# Changing a minibinder against a nuclear transport factor 2 family protein

The target, a nuclear transport factor 2 family protein from Oxalobacteraceae (possibly one domain of it): MKIVFSFAVLTCSLLLSLHQPASAENTGVSEKQVGKIIGQFQDAIKNKDIAGFMGLFLREDVTWTAAYTDASVERYNASIKNTKEPLATRVQAGGSPRKFIESIAKNKAPQSEIFSNVRIDTDGDIAHVWFDYTFMVGTYKSAWGKESWQLVRTETGWKISAVTWSSEENPVQPDA

The starting binder, 78 residues long: SRFRAIARGMTEEEAVRALRSLLEASDSRPPSREEVRFMEALHERAMELYDESGSPELEAVVYAYERWRYWRAPFELR

Structure prediction before any mutation:
């Protein structure tokens, strides 16, 4: 009768090892998949790839909103004070992913974004991404700040549903 | 536009000189709306000539304009 008792204990141990939470496996896979979207976003900018970039988004009119730093808005408004140009406000929401990538594709200069301190948070159905960015035009650091994405998982994969970012504009004029 | 017609007739030397001159003038004052439109036409022409020749002088002025555009008018491009 000691062998039957040892067999029951072994079976119980095997069952415990199979009860890993499914949510941890789902979030780990989803985090990796969202990480791939981040890489594809950077690659599409670098390659000036309009179709590849637009394929990352849920639709054409996703949230695409900048919040400029007070210093950047103040410098801009000071630079136009003797002109007829309207004063800038802190929030610019009239852009789009398509306008962004089309502007890059029209240019000849290499352009890229450098991301750092990337954080991905997901439950397997939605995701939030938070990171530092620098926007490059050749070797010139055009702007930097924080960027936030919202993503949803669709039948065809993860899609970006909203992008917001803060923007510090480089106060130093690029060389002519 | 008339600016595109003027620029279309330009040689490499003329396009580089004109666009470089407007970029350098922007150091001391903002360009006017007319000057901005002309710089856009000069940029388009310089890019066409660059696609044909690969000239280092064309590359340099095209890249300088593109960096300047993000600096001067950031609210329109991202």
């Amino acid at each position: 009768m000691k062998i039957v008792f040892s067999f029951a204990v072994l079976t119980c141990s095997l069952l415990l090892s199979l009860h890993q939470p499914a949510s941890a496996e789902n979030t780990g896979v989803s985090e990796k998949q969202v990480g791939k979207i981040i890489g594809q976003f950077q690659d599409a900018i670098k390659n000036k790839d309009i179709a590849g970039f637009m394929g990352l988004f849920l639709r054409e009119d996703v949230t695409w909103t900048a919040a400029y730093t007070d210093a950047s808005v103040e410098r801009y408004n000071a630079s136009i004070k003797n002109t007829k140009e309207p004063l800038a406000t802190r929030v610019q929401a009239g852009g789009s992913p398509r306008k962004f990538i089309e502007s890059i594709a029209k240019n000849k200069a290499p352009q890229s974004e450098i991301f750092s301190n990337v954080r991905i948070d997901t439950d397997g159905d939605i995701a939030h991404v938070w990171f530092d960015y620098t926007f490059m035009v050749g070797t010139y650091k055009s702007a930097w700040g924080k960027e936030s994405w919202q993503l949803v998982r669709t039948e065809t994969g993860w899609k970006i549903s909203a992008v917001t970012w803060s923007s510090e504009e480089n106060p130093v004029q690029p060389d002519a | 536009s008339r600016f595109r017609a003027i620029a279309r007739g330009m040689t490499e030397e003329e396009a580089v000189r004109a666009l470089r001159s407007l970029l350098e003038a922007s150091d001391s004052r903002p360009p006017s709306r007319e000057e901005v439109r002309f710089m856009e036409a000069l940029h388009e022409r310089a890019m066409e000539l660059y696609d044909e020749s690969g000239s280092p002088e064309l590359e340099a002025v095209v890249y300088a304009y593109e960096r300047w555009r993000y600096w001067r008018a950031p609210f329109e491009l991202r």

The binder's fourth helix lies along the target's N107–Q111 stretch, strand residues F135, V137 and Y140, and the C-terminal tail, N170–A176. Its third helix meets the target's K108 and E85, and its final loop reaches aromatic residues including the target's Y68, Y76, F100 and W165.

All structures and binding outcomes here are computed predictions, not laboratory measurements. Each trial changes the best design so far, called the reference, and is compared with it. Changed residues always belong to the binder.

## 1. What does D27R/V36I do?

D27, in the second helix, hydrogen-bonds to the target's Q173, while V36, in the third, makes no steady contact. The predicted effect is positive, and both changes enter the reference.

R27 hydrogen-bonds to the backbone of the target's P174, and I36 stays off the interface. Arginine's reach may suit the acidic tail better than a short, negative side chain, though I36 could contribute within the binder.

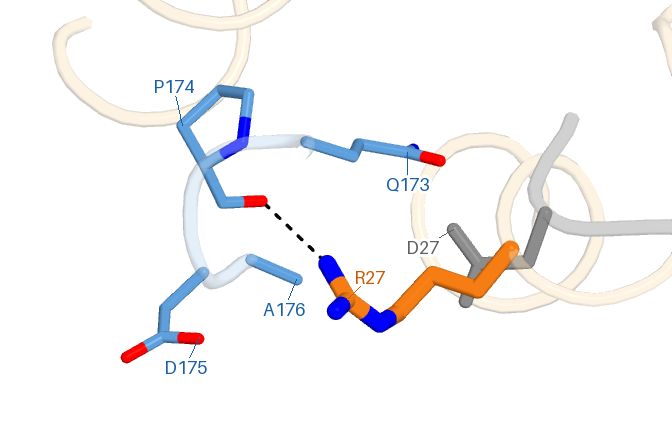
D27R beside the target's Q173–A176, with the old side chain gray, the new one orange and target residues blue. Only one of the repeated predictions is pictured each time, with dashes for its possible hydrogen bonds; the text follows the consensus of the predictions, so the two can differ.

## 2. How does P30F/M47K/E48D fare?

Loop residue P30 only grazes the target's S79. In the third helix, M47 rests on the target's K108, and E48 has no steady partner. The set is predicted to be advantageous and is carried forward.

F30 lies against the target's I80, T83 and E85. K47 keeps the K108 contact and adds a hydrogen bond to the target's K106 backbone, while D48 stays clear. Both the newly covered surface and the added bond plausibly help.

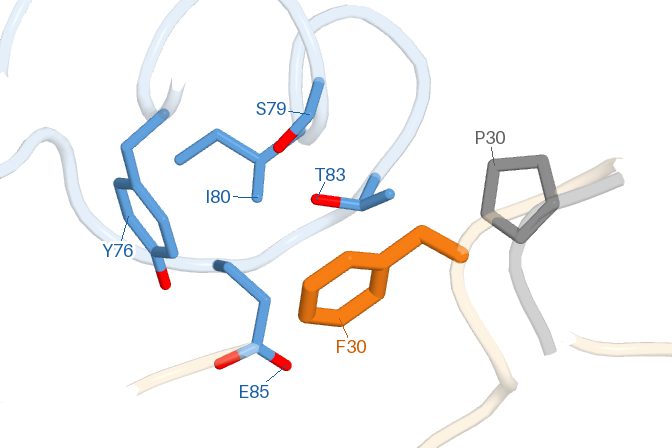
P30F with the target's Y76, S79, I80, T83 and E85.

## 3. What follows from K47M/F75L?

K47 holds the target's K106 backbone and touches K108; F75, in the final loop, sits against the target's Y68, Y76 and A88. Here the predicted effect is negative, so the reference stands.

M47 touches both lysines but cannot make the hydrogen bond. L75 gains a backbone bond to Y76 but no longer reaches A88. Losing either the amine or the broad ring could explain the result.

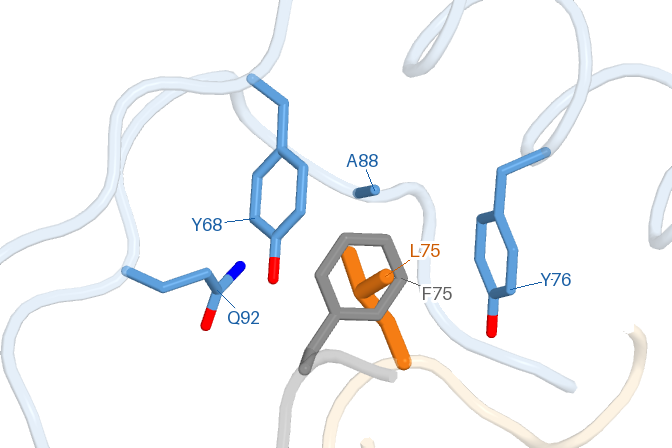
F75L with the target's Y68, Y76, A88 and Q92.

## 4. What happens with K47L/R78K?

K47 again gives up its place beside the target's K106 and K108. R78, the last residue, now only brushes a pocket that includes the target's W64, F100 and W165. The pair is predicted to be damaging and is dropped.

L47 keeps only the K108 contact. K78 touches the target's F135, forms a salt bridge with E169 and bonds to W64 through its backbone. These gains may not offset the bond lost at 47, or the pocket may prefer arginine.

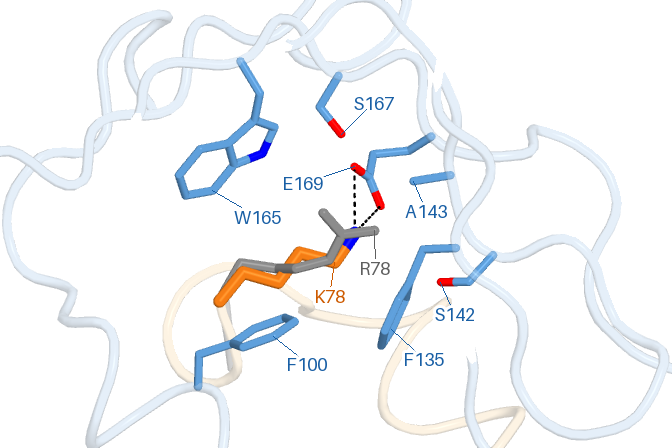
R78K with the target's F100, F135, W165 and E169.

## 5. Where does R67Y/Y70A lead?

Both sit in the fourth helix. R67 lies across the target's V137, Y140 and P174 and bonds to the D175 backbone; Y70 bonds to the target's Q111 and covers F135 and V137. The predicted effect is negative, and neither is kept.

Y67 retains the packing but bonds to the target's T139 backbone instead, and A70 touches only V137. The binder's W71 also loses its bond to the target's N170. A rigid ring at 67 may unsettle the tail, though the changes are not separated here.

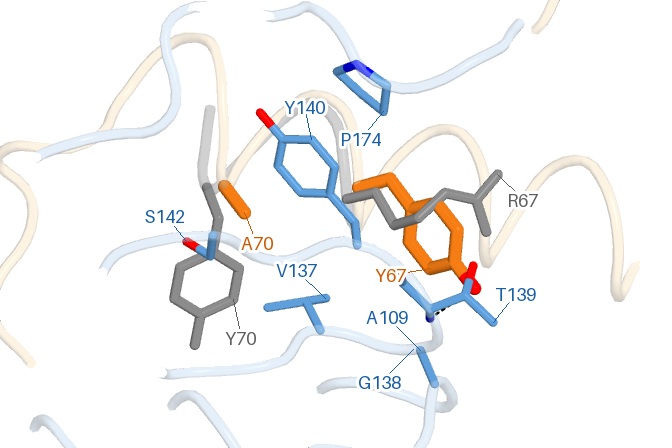
R67Y/Y70A with the target's V137, T139, Y140 and P174.

## 6. What about Y63S/A64E/R78T?

In the fourth helix, Y63 covers the target's K108, A109 and P110, and A64 touches its A176. R78 sits loosely in the pocket. This combination is predicted to be damaging and is set aside.

S63 merely skims A109, E64 still touches A176, and T78 meets the target's W165. Removing the ring at 63 is a plausible cost, as is placing an acid beside the acidic tail.

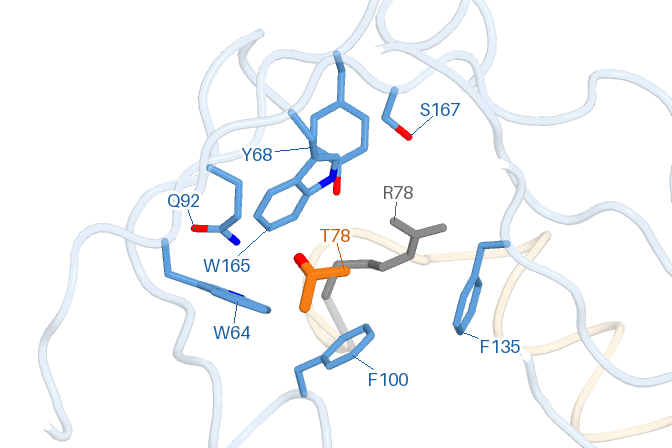
R78T with the target's W64, Y68, F100 and W165.

## 7. What comes of F30W/R67L/F75Y?

F30 covers the target's I80, T83 and E85, R67 bonds to its D175 backbone, and F75 meets its Y68, Y76 and A88. The predicted effect is strongly negative, leaving the reference unchanged.

The larger side chains reach further, W30 to the target's Y76 and Y75 to its Q92. However, L67 cannot make the hydrogen bond, and the binder's Y63 slips off the target's K108 and P110. Extra bulk may shift the binder, or position 67 may need a polar tip.

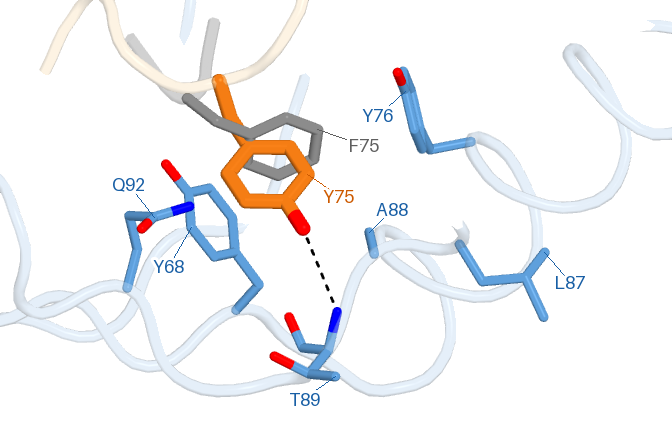
F75Y with the target's Y68, Y76, A88 and Q92.

## 8. How does A64M/Y70K compare?

A64 touches the target's A176, and Y70 spans its Q111, F135 and V137. Together the changes are predicted to be damaging and are not retained.

M64 meets the target's D175 instead, and K70 touches only F135. The binder's R67 trades its backbone bond to D175 for a salt bridge. Methionine may displace the tail, or lysine's charge may sit poorly against a largely nonpolar patch.

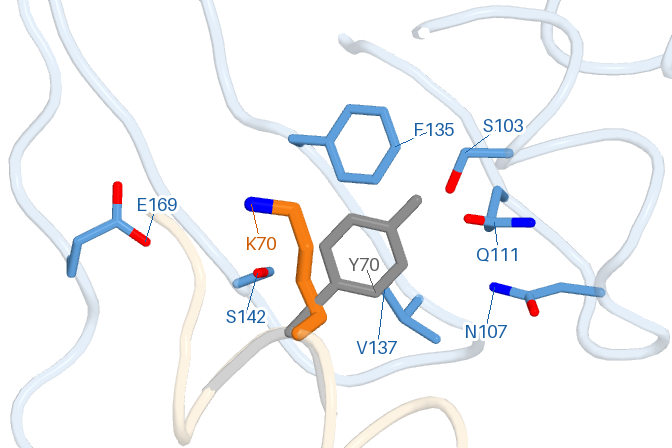
Y70K with the target's Q111, F135, V137 and E169.

## 9. What does R27L/R67K do?

Both arginines engage the target's tail: R27 touches Q173 and bonds to the P174 backbone, and R67 bonds to the D175 backbone. The pair is predicted to be tolerated, with no clear gain, so the reference stays.

L27 keeps the Q173 contact without the bond, which therefore looks dispensable. K67 reproduces arginine's contacts, probably because it too has a long stem and a hydrogen-bond donor at its tip.

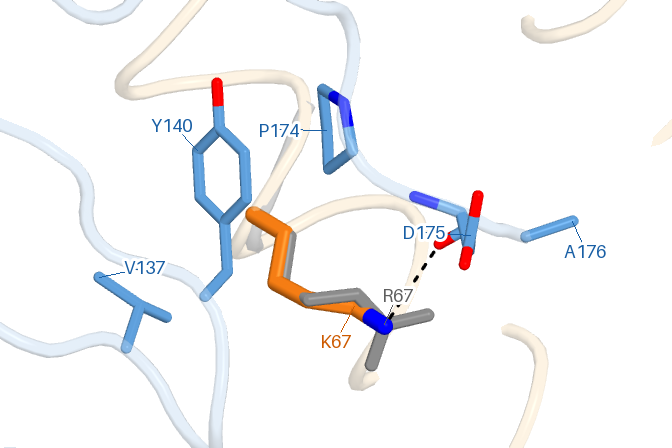
R67K with the target's V137, Y140, P174 and D175.

## 10. How does S28K/Y70A/L77S fare?

S28, in the second helix, has no steady partner. Y70 bonds to the target's Q111, and L77, in the final loop, grazes its F100 and S103. The predicted effect is neutral, and the changes are not adopted.

K28 stays off the interface and A70 makes only faint contact, but S77 bonds to the backbone of the target's G94 and G95. Either this compensates for the missing ring, or Y70 matters less than its contacts suggest. The latter would point to R67Y as the cost in trial 5.

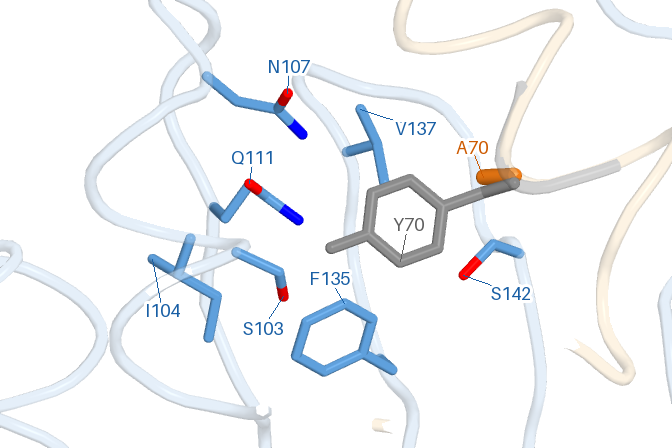
Y70A with the target's Q111, F135, V137 and S142.

## 11. What follows from F30K/R33H/P74A?

F30 rests on the target's I80, T83 and E85. R33, in the third helix, pairs with E85 and bonds to the target's K84 backbone, while loop residue P74 touches its E169. The trio is predicted to be damaging and is discarded.

K30 makes only glancing contact and H33 has no steady partner, whereas A74 still touches E169. The loosened hold on the target's I80–E85 stretch is the likeliest cause.

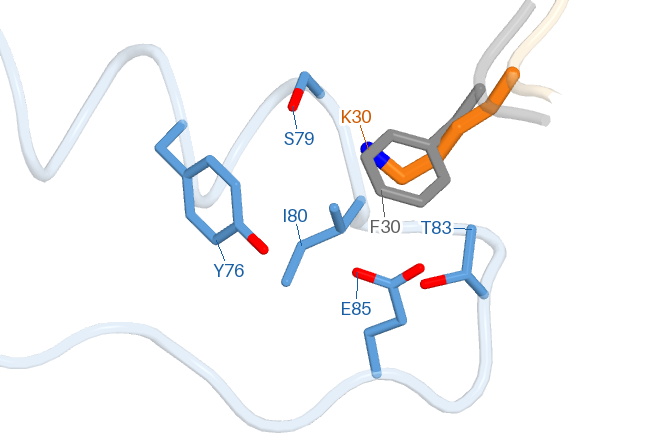
F30K with the target's I80, T83 and E85.

## 12. What happens with F30L/K47Q/R72N?

F30 covers the target's I80, T83 and E85, and K47 bonds to its K106 backbone. R72, in the fourth helix, bonds to its S79. The predicted effect is negative, and the reference holds.

Q47 preserves lysine's contacts, but L30 hardly reaches its patch and N72 only brushes the target's Y76. Leucine may be too small to stand in for the ring, although the other changes could contribute.

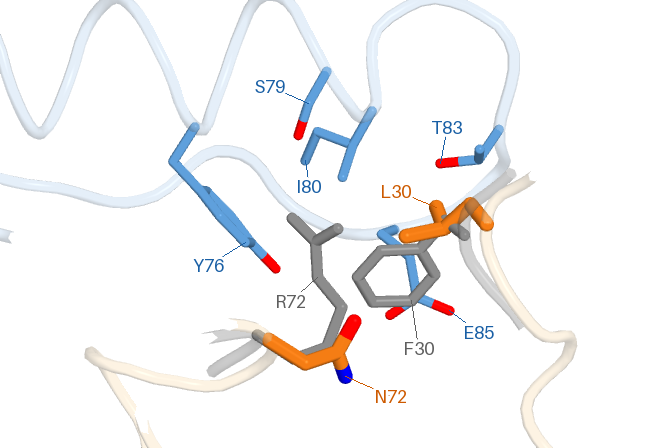
F30L/R72N with the target's Y76, S79, I80, T83 and E85.

## 13. Where does R67Q/R72N lead?

R67 bonds to the target's D175 backbone and R72 to its S79. Replacing both is predicted to be tolerated, but does not displace the reference.

Q67 keeps the packing on the target's V137, Y140 and P174 and bonds to the V137 backbone, so positive charge seems optional here. N72 again loses the S79 bond, suggesting that F30L or K47Q carries the cost in trial 12.

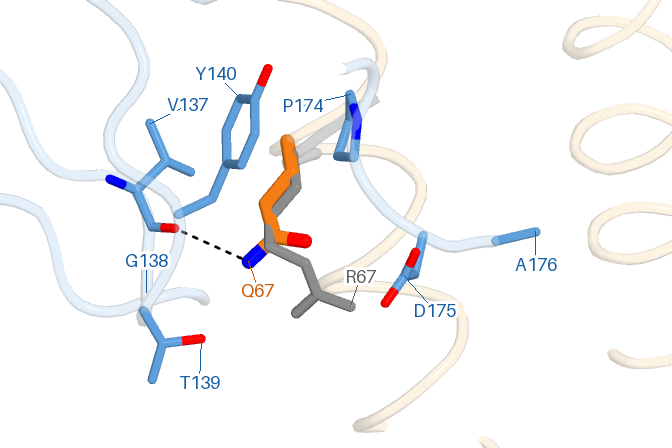
R67Q with the target's V137, Y140, P174 and D175.

## 14. What about W71I/R78V?

W71, in the fourth helix, touches the target's Y140, Q173 and P174 and bonds to its N170 backbone. R78 lightly contacts the pocket. The changes are predicted to be damaging and are left behind.

I71 loses Q173 and the bond, while V78 meets the target's W165. Trial 9 tolerates losing that bond, so tryptophan's broad surface may matter more, or the cost may lie at 78.

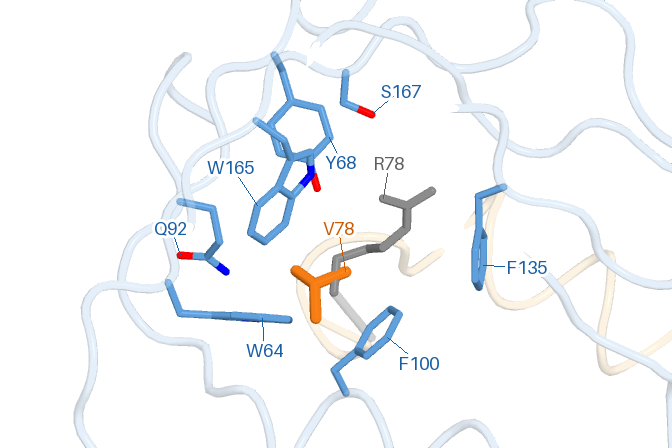
R78V with the target's W64, Y68, F100 and W165.

## 15. What comes of K47I/R72E/R78Q?

K47 bonds to the target's K106 backbone, R72 bonds to its S79, and R78 skims the pocket. The predicted effect is severely negative, and nothing is carried forward.

The binder cannot be placed with confidence, so no new contacts can be read. Removing three positive charges and adding a negative one may weaken predicted binding near the target's acidic residues, but no single change can be blamed.

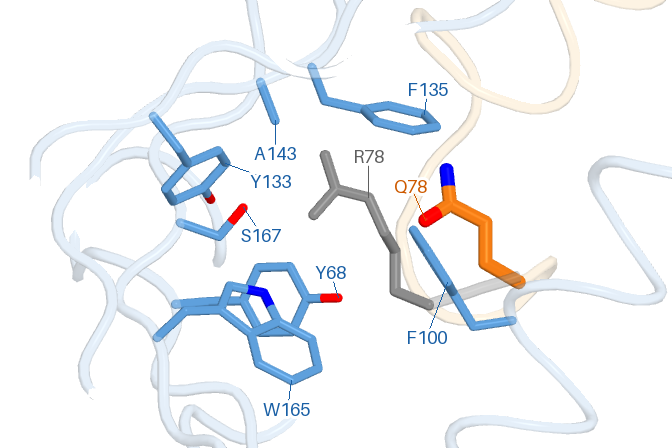
R78Q, with the variant overlaid on the reference pose, near the target's Y68, F100, F135 and W165.

## 16. How does D51E/E66W compare?

D51, in the third helix, forms a salt bridge with the target's K108. E66, in the fourth, touches its N107 and A109 and bonds to the backbone of K108 and A109. The pair is predicted to be highly damaging and is dropped.

E51 keeps the salt bridge. W66 bonds to N107 but loses the backbone bonds. A carboxylate can accept hydrogen bonds from backbone NH groups and tryptophan's side chain cannot, making E66W the likelier cause.

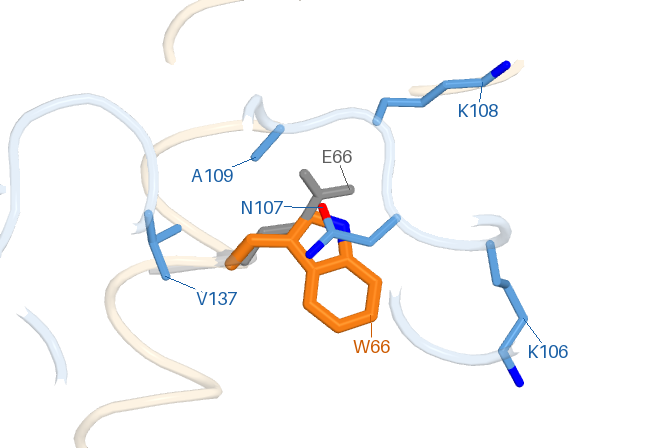
E66W with the target's K106, N107, K108 and A109.

## 17. What does Y50W/R67E/P74V do?

Y50, in the third helix, rests on the target's K108, R67 bonds to its D175 backbone, and P74 touches its E169. The predicted effect is strongly negative, so the reference remains.

W50 and V74 keep their partners. E67 retains the packing but loses the bond and brings negative charge near D175. Since lysine and glutamine are tolerated here, the acid is a reasonable suspect.

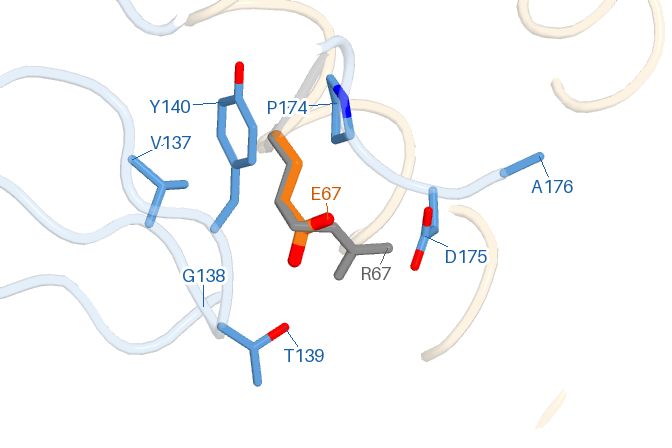
R67E with the target's V137, Y140, P174 and D175.

## 18. How does Y70I/R72N/P74N fare?

Y70 bonds to the target's Q111 and covers F135 and V137, R72 bonds to its S79, and P74 touches its E169. This set is predicted to be damaging and is not kept.

I70 loses the bond and F135, N72 loses S79, and N74 gains bonds to the target's Y68 and E169. Earlier trials tolerate similar losses at 70 and 72, so the contacts offer no clear explanation. Proline may help shape the final loop.

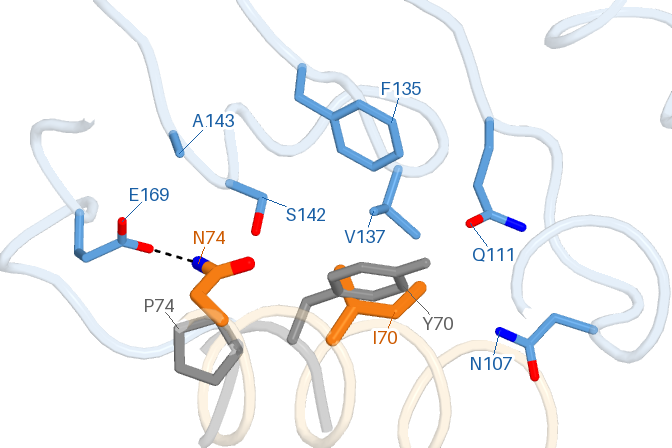
Y70I/P74N with the target's Q111, F135, V137 and E169.

## What does this target want from a binder?

The best design comes from trial 2 and carries D27R/P30F/V36I/M47K/E48D. It is predicted to bind better than the start, with a confidently modelled interface.

Its sequence: SRFRAIARGMTEEEAVRALRSLLEASRSRFPSREEIRFMEALHERAKDLYDESGSPELEAVVYAYERWRYWRAPFELR

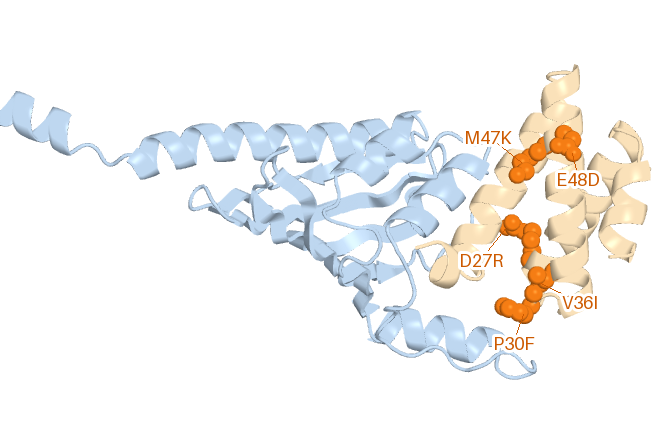
The final complex, with the target pale blue, the binder pale orange and side chains that differ from the start as orange spheres.

Because changes always come in groups, each preference is an inference. Around the target's K106–P110, the predictions favor glutamate at binder position 66 to accept backbone hydrogen bonds, an acid at 51 for K108, tyrosine at 63 and lysine at 47. Along the target's I80–E85, they favor phenylalanine at 30 and arginine at 33, with another phenylalanine at 75 against the target's Y68 and Y76.

Beside the target's tail, they favor tryptophan at 71, a small residue at 64 and a flexible hydrogen-bond donor at 67, whether arginine, lysine or glutamine. Binder positions 27 and 72 look more forgiving, and 70 accepts alanine in one setting. P74 and R78 are best retained, since every variant replacing either fares worse, although their contacts do not show why.

The predictions argue against acids near the target's tail, nonpolar side chains at 47 or 67, and a bulky ring at 66. Added contacts alone are no guarantee of better predicted binding.